# Mutations in a minibinder against a Vibrio parahaemolyticus cadherin-like domain-containing protein

Target sequence: VTVTVNPVNDAPTIKVDAVESITEDAVSTDTVVATLEVVDTDTPEDQLTVSLENNSNGYFMLVGNEVKLTQAGVDAVNNDELNLKDLTISASVSDGVNPTASDSDSLVVNRVNDAPTVENAIADQV

Starting binder sequence: SSPEEMAQIYADAFKGSKMTDKDEIMKVFKTNALSDLKNESDEYIDELIKEFAKEMGFDYDELKALFQ

In silico complex, binder last:
């Protein structure tokens, strides 16, 4: 005898909550840049797959529900030639049954000791 | 990035972190490798496992078993 539970509204959801900002030269591989909020009331935790998306440069690493910078991410944030002004963290969750849910959020990179250039100032204007 | 470059990226992240438990490190490594590198060949992934194990001082066969 098998009891089947109707999985209406069982699809997992995910929310990416990025920090508001990080500051160059004040980050490390312990820096948490986002937390992931995963909700699925009907799927055992060991059946949920949470993944970072668009992380081929390896700037981020998912540790539990926390997204942290790798050394590559720290180096990128501190690299004045890249001149990063923001970072976007994207993640998805799957229960293997329902369609994959995803979310993304962005944070501001505060630059320190950078002399503005005319080109950068112009790009920031409307 | 090459498997050597990615293995170094992962290894440096764990070495800079407060995570010291080997089994936890291997589990987190697997999760991120499968996610970040899902479009890479089996040969690429195997080379990544070899290089990460070398960098962390882990046994290759033990680490590879998690991927099977």
């Amino acid at each position: 005898v098998t009891v089947t539970v109707n999985p209406v509204n069982d699809a997992p959801t995910i929310k990416v909550d990025a920090v508001e900002s990080i500051t160059e030269d004040a980050v490390s591989t312990d820096t948490v840049v986002a937390t992931l909020e995963v909700v699925d009331t009907d799927t055992p935790e060991d059946q949920l797959t949470v993944s970072l998306e668009n992380n081929s440069n390896g700037y981020f690493m998912l540790v539990g529900n926390e997204v942290k910078l790798t050394q590559a991410g720290v180096d990128a944030v501190n690299n004045d030639e890249l001149n990063l002004k923001d970072l976007t963290i994207s993640a998805s969750v799957s229960d293997g049954v329902n369609p994959t849910a995803s979310d993304s959020d962005s944070l501001v990179v505060n630059r320190v000791n950078d002399a503005p250039t005319v080109e950068n100032a112009i790009a920031d204007q409307v | 990035s090459s498997p050597e470059e990615m293995a170094q990226i992962y290894a440096d992240a764990f070495k800079g972190s407060k995570m010291t438990d080997k089994d936890e490190i291997m589990k987190v490594f697997k999760t991120n490798a499968l996610s970040d590198l899902k479009n890479e060949s089996d040969e690429y992934i195997d080379e990544l496992i070899k290089e990460f194990a070398k960098e962390m001082g882990f046994d290759y066969d033990e680490l590879k078993a998690l991927f099977q």

All structures and binding effects here were predicted by computation rather than measured.

## Design 1: Tyr10Trp/Asp12Ser/Phe14Val

In binder helix 1, Tyr10 and Phe14 lay against target Met61, while Asp12 grazed target Gln71. The triple mutant was predicted to bind on par with the starting design, which remained the current lead. Trp10 kept the Met61 contact, Val14 nearly lost it, and Ser12 still brushed Gln71. Contacts with target Ala72 and Asn55 disappeared without evident net cost.

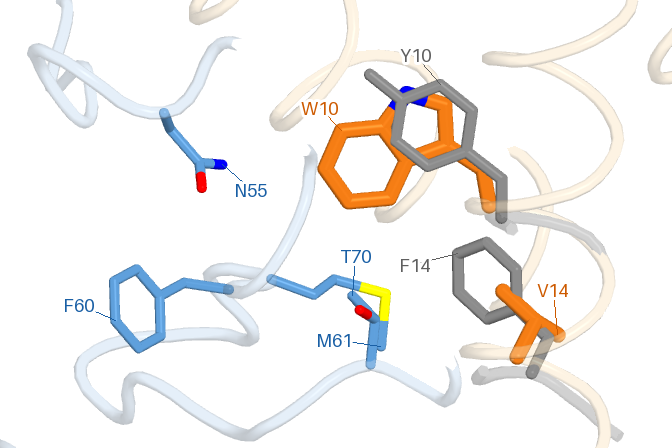
Tyr10Trp and Phe14Val near target Met61, with old side chains gray, new ones orange and target residues blue. In every panel, a dashed line is a polar contact in that particular model; the text goes by what most predictions agree on, which may be fewer bonds.

## Design 2: Phe14Leu

Binder Phe14, which rested on target Met61, was mutated alone. The predicted binding outlook was positive, and this became the current lead. Leu14 kept that contact, while binder Ala13 eased away from Met61. Leucine may fit the flexible methionine better than a rigid ring does.

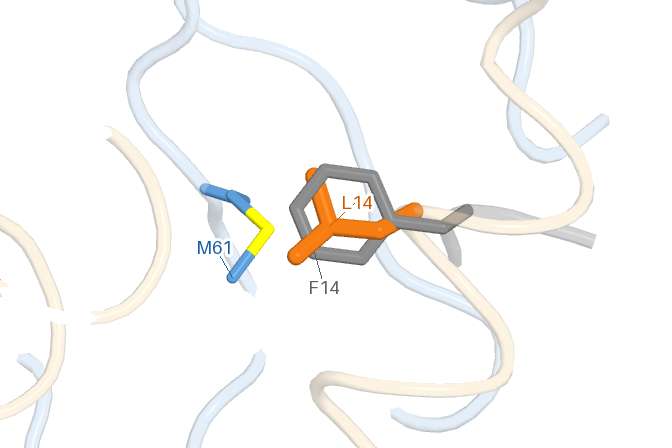
Phe14Leu beside target Met61.

## Design 3: Ile9Leu

Ile9, in binder helix 1, sat against target Thr70 and Ala72. With leucine there, the binder was predicted to grip worse than the current lead. Leu9 kept both partners and added target Gly58, and binder Ala13 returned to target Met61, so the contacts did not explain the decline.

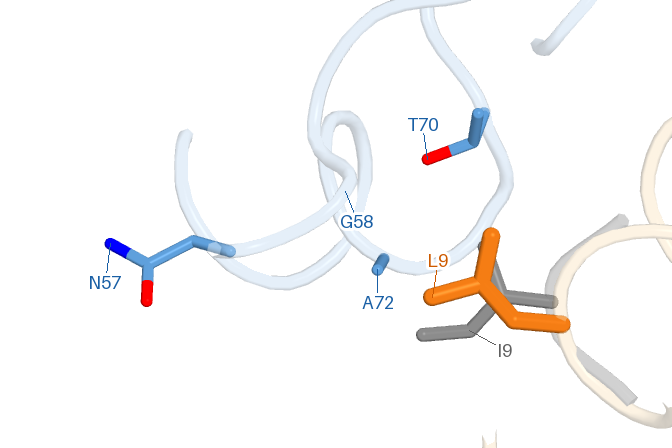
Ile9Leu among target Gly58, Thr70 and Ala72.

## Design 4: Ala13Ile/Val28Ala/Asn32Glu

Binder Ala13 skimmed target Met61 and Thr70, and Val28 in helix 2 skimmed target Met61 through Val63. Binder Asn32 nestled against Met61 and Leu62, hydrogen-bonding to the latter's backbone. The combination was classed as sharply reducing predicted affinity, and no reliable bound arrangement emerged. Glutamate cannot donate a hydrogen bond as asparagine can, which may have mattered, but no mutation was isolated.

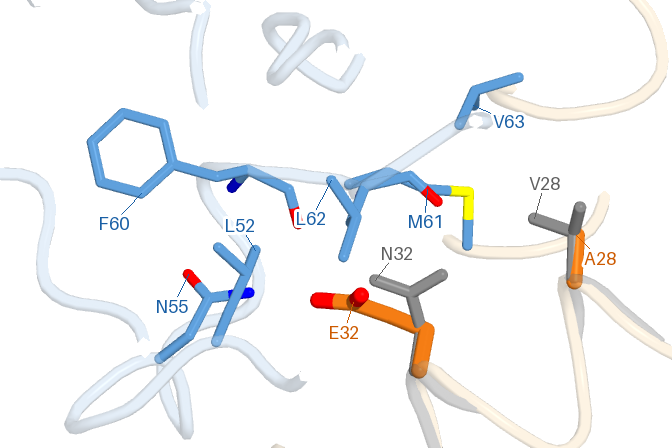
Asn32Glu and Val28Ala laid onto the earlier design's pose, near target Met61, Leu62 and Val63.

## Design 5: Val28Trp/Ser35Tyr/Asp36Lys

Along binder helix 2, Val28 lightly touched the target's Met61 strand, Ser35 met target Ser51, and Asp36 hydrogen-bonded to target Asn55. The computed effect on binding was highly detrimental. The binder could not be placed with confidence, perhaps because two large rings crowded a close-fitting surface, although the charge reversal could also have contributed.

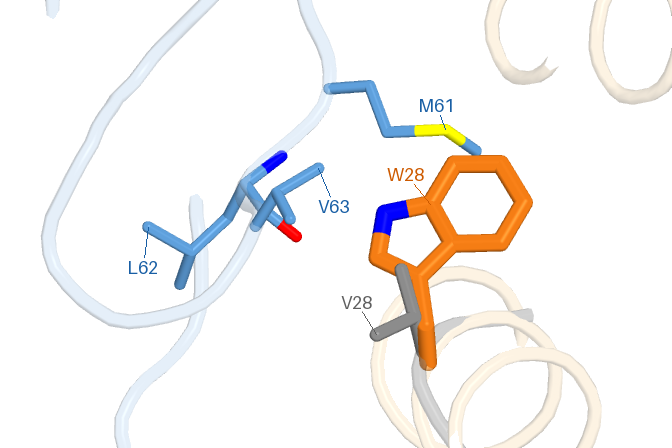
Val28Trp overlaid on the earlier design's pose, beside target Met61, Leu62 and Val63.

## Design 6: Val28Phe

Binder Val28, just within reach of target Met61, Leu62 and Val63, was changed alone. Phenylalanine made predicted binding far inferior to that of the current lead. No dependable complex resulted, suggesting too little room for an aromatic ring.

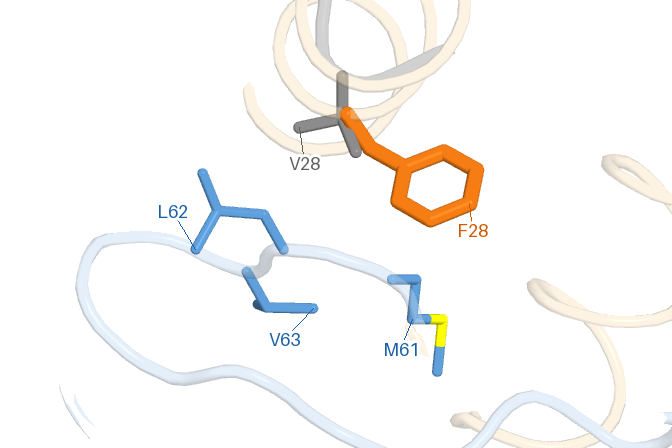
Val28Phe next to target Met61, Leu62 and Val63.

## Design 7: Met19Asn/Asp36Asn/Ala65Glu

Binder loop residue Met19 leaned on target Val63, Asp36 bonded to target Asn55, and Ala65 in helix 4 had no stable partner. The modelled binding outlook was negative. None of the new residues held a target contact. Either lost interaction might have contributed, as might changes within the binder.

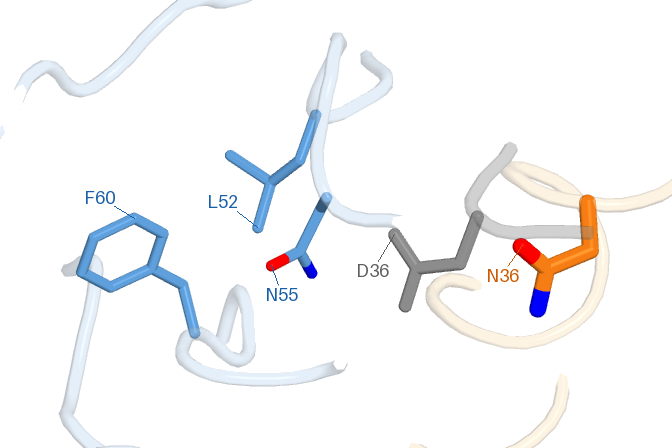
Asp36Asn near target Leu52, Asn55 and Phe60.

## Design 8: Ile9Thr/Ala13Leu/Ser35Tyr

Binder Ile9 covered target Thr70 and Ala72, Ala13 grazed target Met61 and Thr70, and Ser35 adjoined target Ser51. With these mutations, the expected grip was much weaker, and the binder's placement was uncertain. Both enlargement of Ala13 and Ser35Tyr had featured in earlier setbacks, hinting at crowding without singling out a cause.

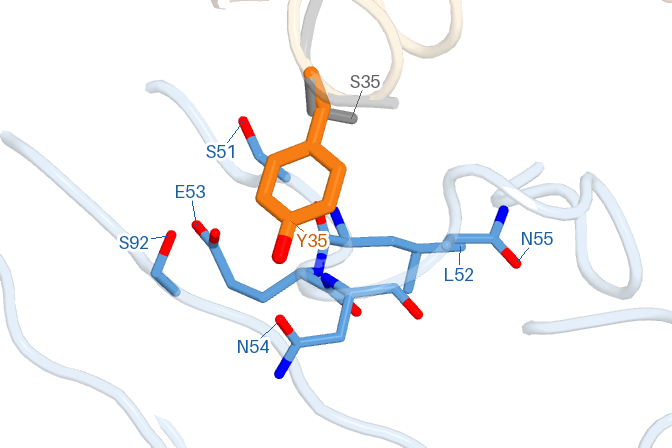
Ser35Tyr superimposed on the earlier design's pose, near target Ser51, Leu52 and Glu53.

## Design 9: Met6Arg/Ile9Leu/Ile45Leu

In binder helix 1, Met6 brushed target Ser56 and Gly58, and Ile9 contacted target Thr70 and Ala72; Ile45 in helix 3 had no lasting target contact. The set was classed as enhancing predicted affinity, and all three mutations entered the current lead.

Arg6 hydrogen-bonded to the Ser56 backbone and Leu9 spread over target Gly58, Thr70, Gln71 and Ala72, while binder Met19 left target Val63. Arginine's long, hydrogen-donating side chain suits exposed loop carbonyls. It was a plausible contributor, since Ile9Leu alone had been unfavorable, but it was not separated from the other mutations.

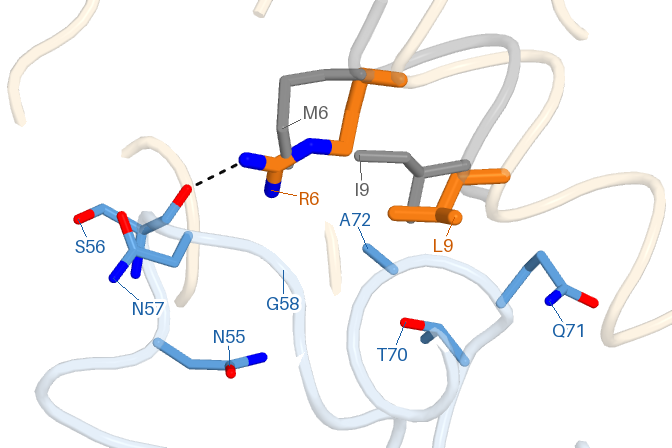
Met6Arg and Ile9Leu with target Ser56, Gly58, Thr70, Gln71 and Ala72.

## Design 10: Ser35Thr

In the current lead, binder Ser35 only skimmed target Ser51 and Leu52. Threonine's predicted effect on binding was severely detrimental, leaving no trustworthy bound structure. Even one extra methyl group may be too much where helix 2 approaches this strand.

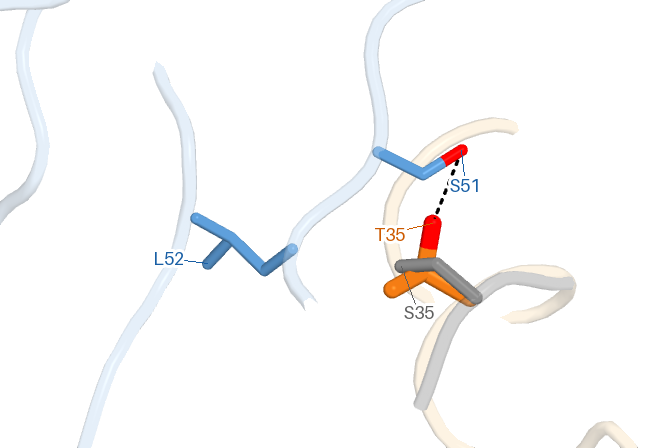
Ser35Thr beside target Ser51 and Leu52.

## Design 11: Leu9Pro

Binder Leu9 lay across target Gly58 and Thr70 through Ala72. Proline made the design far inferior to the current lead in modelled binding. No convincing complex formed, probably because proline both disturbed helix 1 and removed leucine's hydrophobic reach.

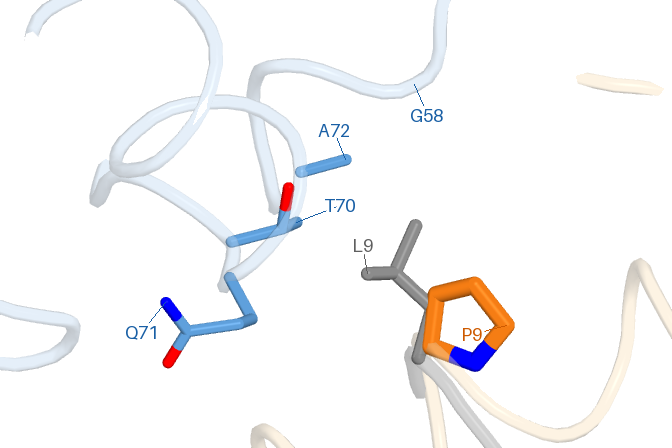
Leu9Pro facing target Gly58, Thr70, Gln71 and Ala72.

## Design 12: Arg6Pro

Binder Arg6 bonded to the backbone of target Ser56. With proline, the computed binding outlook was strongly negative. Pro6 held no target contact, and packing against target Gln71 and Asn55 was lost, though binder Ala13 settled onto target Thr70. The missing hydrogen bond and helix strain were both plausible causes.

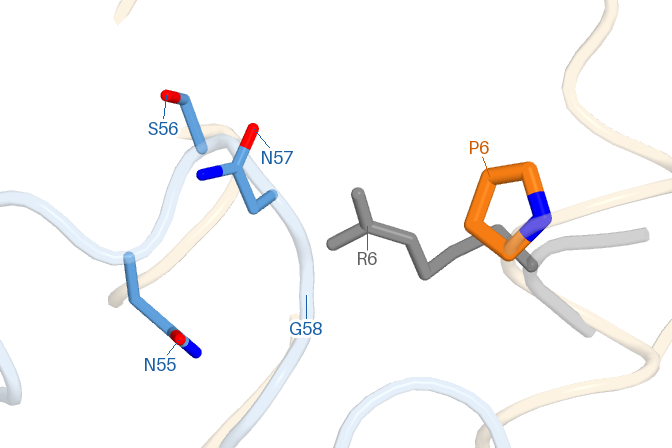
Arg6Pro by the target loop from Asn55 to Gly58.

## Design 13: Leu9Thr

Binder Leu9, spanning target Gly58, Thr70, Gln71 and Ala72, became threonine. This binder was predicted to hold the target far less well. Thr9 retained only Thr70, suggesting that a short, polar side chain could not cover the patch.

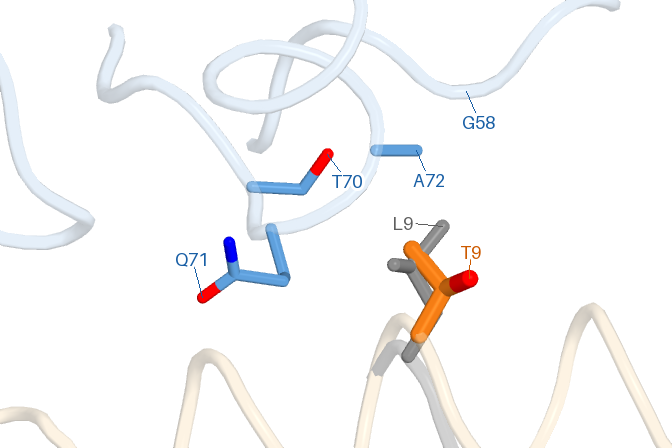
Leu9Thr opposite target Gly58, Thr70, Gln71 and Ala72.

## Design 14: Lys38Tyr

Lys38, in binder helix 2, formed a salt bridge with target Glu53. The prediction classed the mutation as affinity-reducing. Tyr38 found no stable partner, so losing the charge pair was the likely cost.

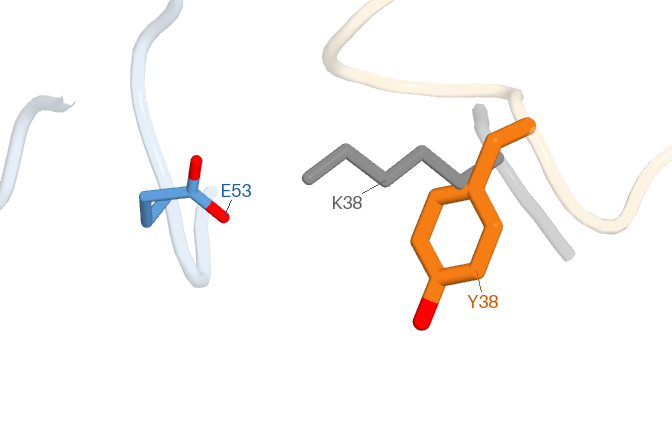
Lys38Tyr near target Glu53.

## Design 15: Leu37Lys

Leu37, also in binder helix 2, had no persistent target contact. Lysine's predicted effect on binding was highly favorable, and this became the current lead.

Lys37 did not engage the target either. Elsewhere, binder Arg6 gained a hydrogen bond to the target Asn55 backbone, Lys38 settled against target Ser51, and Asp36 let go of Asn55. The benefit was presumably indirect, perhaps a small shift in how the helices sat.

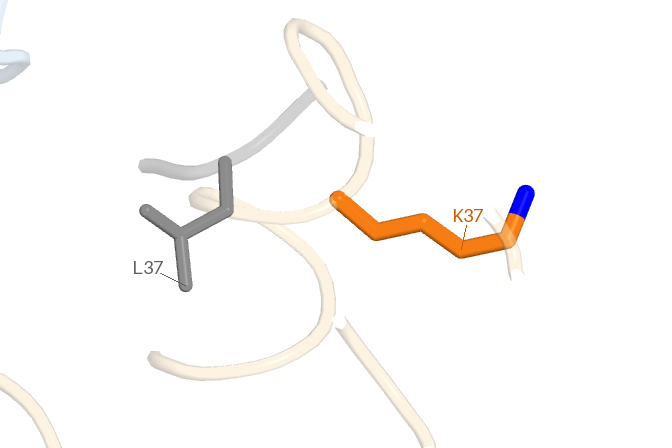
Leu37Lys, with no target residue close enough to be drawn.

## Design 16: Leu9Ile/Ala33Val/Leu48Val

Binder Leu9 now touched target Thr70, Gln71 and Ala72, while Ala33 in helix 2 and Leu48 in helix 3 lacked steady target partners. Expected binding was far inferior to that of the current lead. Ile9 lost Gln71, and neither valine gained a contact. Because isoleucine had served well earlier, altered packing inside the binder may have contributed.

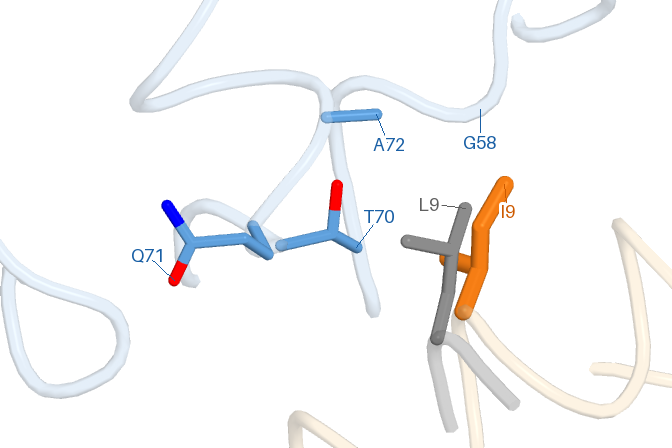
Leu9Ile alongside target Thr70, Gln71 and Ala72.

## Design 17: Asn32Val

Binder Asn32 rested on target Met61 and Leu62 and hydrogen-bonded to the Leu62 backbone. The predicted binding outlook for valine was very poor, with no reliable placement. Valine's side chain cannot make that bond, which probably helped position helix 2.

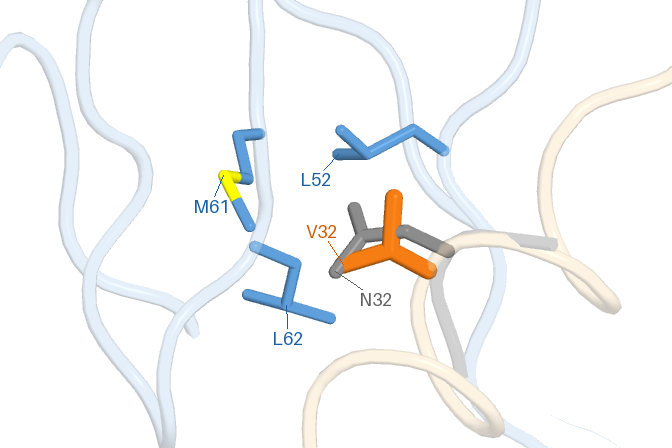
Asn32Val laid onto the earlier design's pose, near target Leu52, Met61 and Leu62.

## Design 18: Gly16Arg

Gly16, in binder helix 1, had no consistent target contact in the current lead. With arginine, the modelled grip was about the same, and the mutation was not kept. Arg16 hydrogen-bonded to target Gln71, but such a bond may gain little when it competes with water.

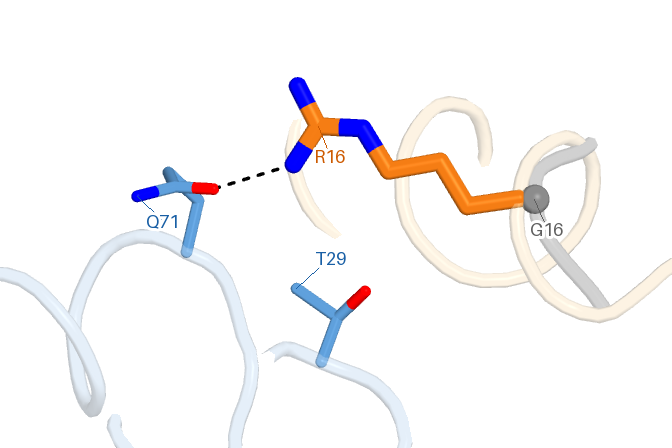
Gly16Arg near target Thr29 and Gln71.

## Met6Arg/Ile9Leu/Phe14Leu/Leu37Lys/Ile45Leu

Design 15 was the best overall, with predicted binding far better than the starting design's and a confidently modelled interface.

Final binder sequence: SSPEERAQLYADALKGSKMTDKDEIMKVFKTNALSDKKNESDEYLDELIKEFAKEMGFDYDELKALFQ

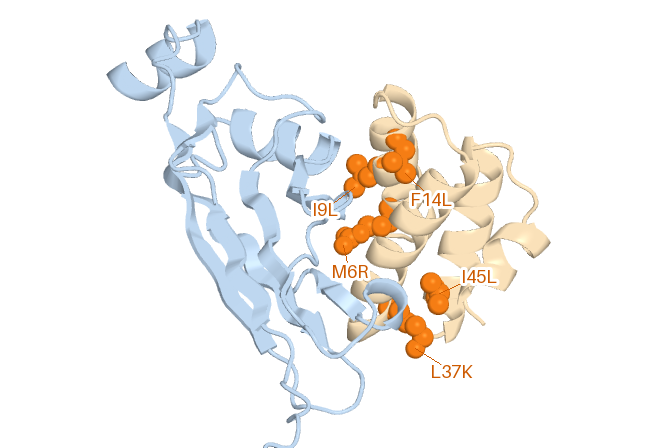
The final complex, with the target pale blue, the binder pale orange and side chains that differ from the start as orange spheres.

## What the predictions favored

On binder helix 1, the predictions favored arginine at position 6 for the backbone of target Asn55 and Ser56, and a large aliphatic residue at 9 for target Thr70 through Ala72. Tyr10 and Leu14 supplied hydrophobic cover for target Met61.

On binder helix 2, they favored compact Val28 against target Val63, with Asn32 and Ser35 hydrogen-bonding to the backbones of target Leu62 and Leu52, respectively. Positively charged Lys38 paired with target Glu53, and lysine was preferred at 37 despite making no contact.

They disfavored proline at binder positions 6 and 9, threonine at 9, an aromatic ring at 28, extra bulk at 35, and loss of the Asn32 amide or Lys38 charge. Added contacts alone did not guarantee better predicted binding.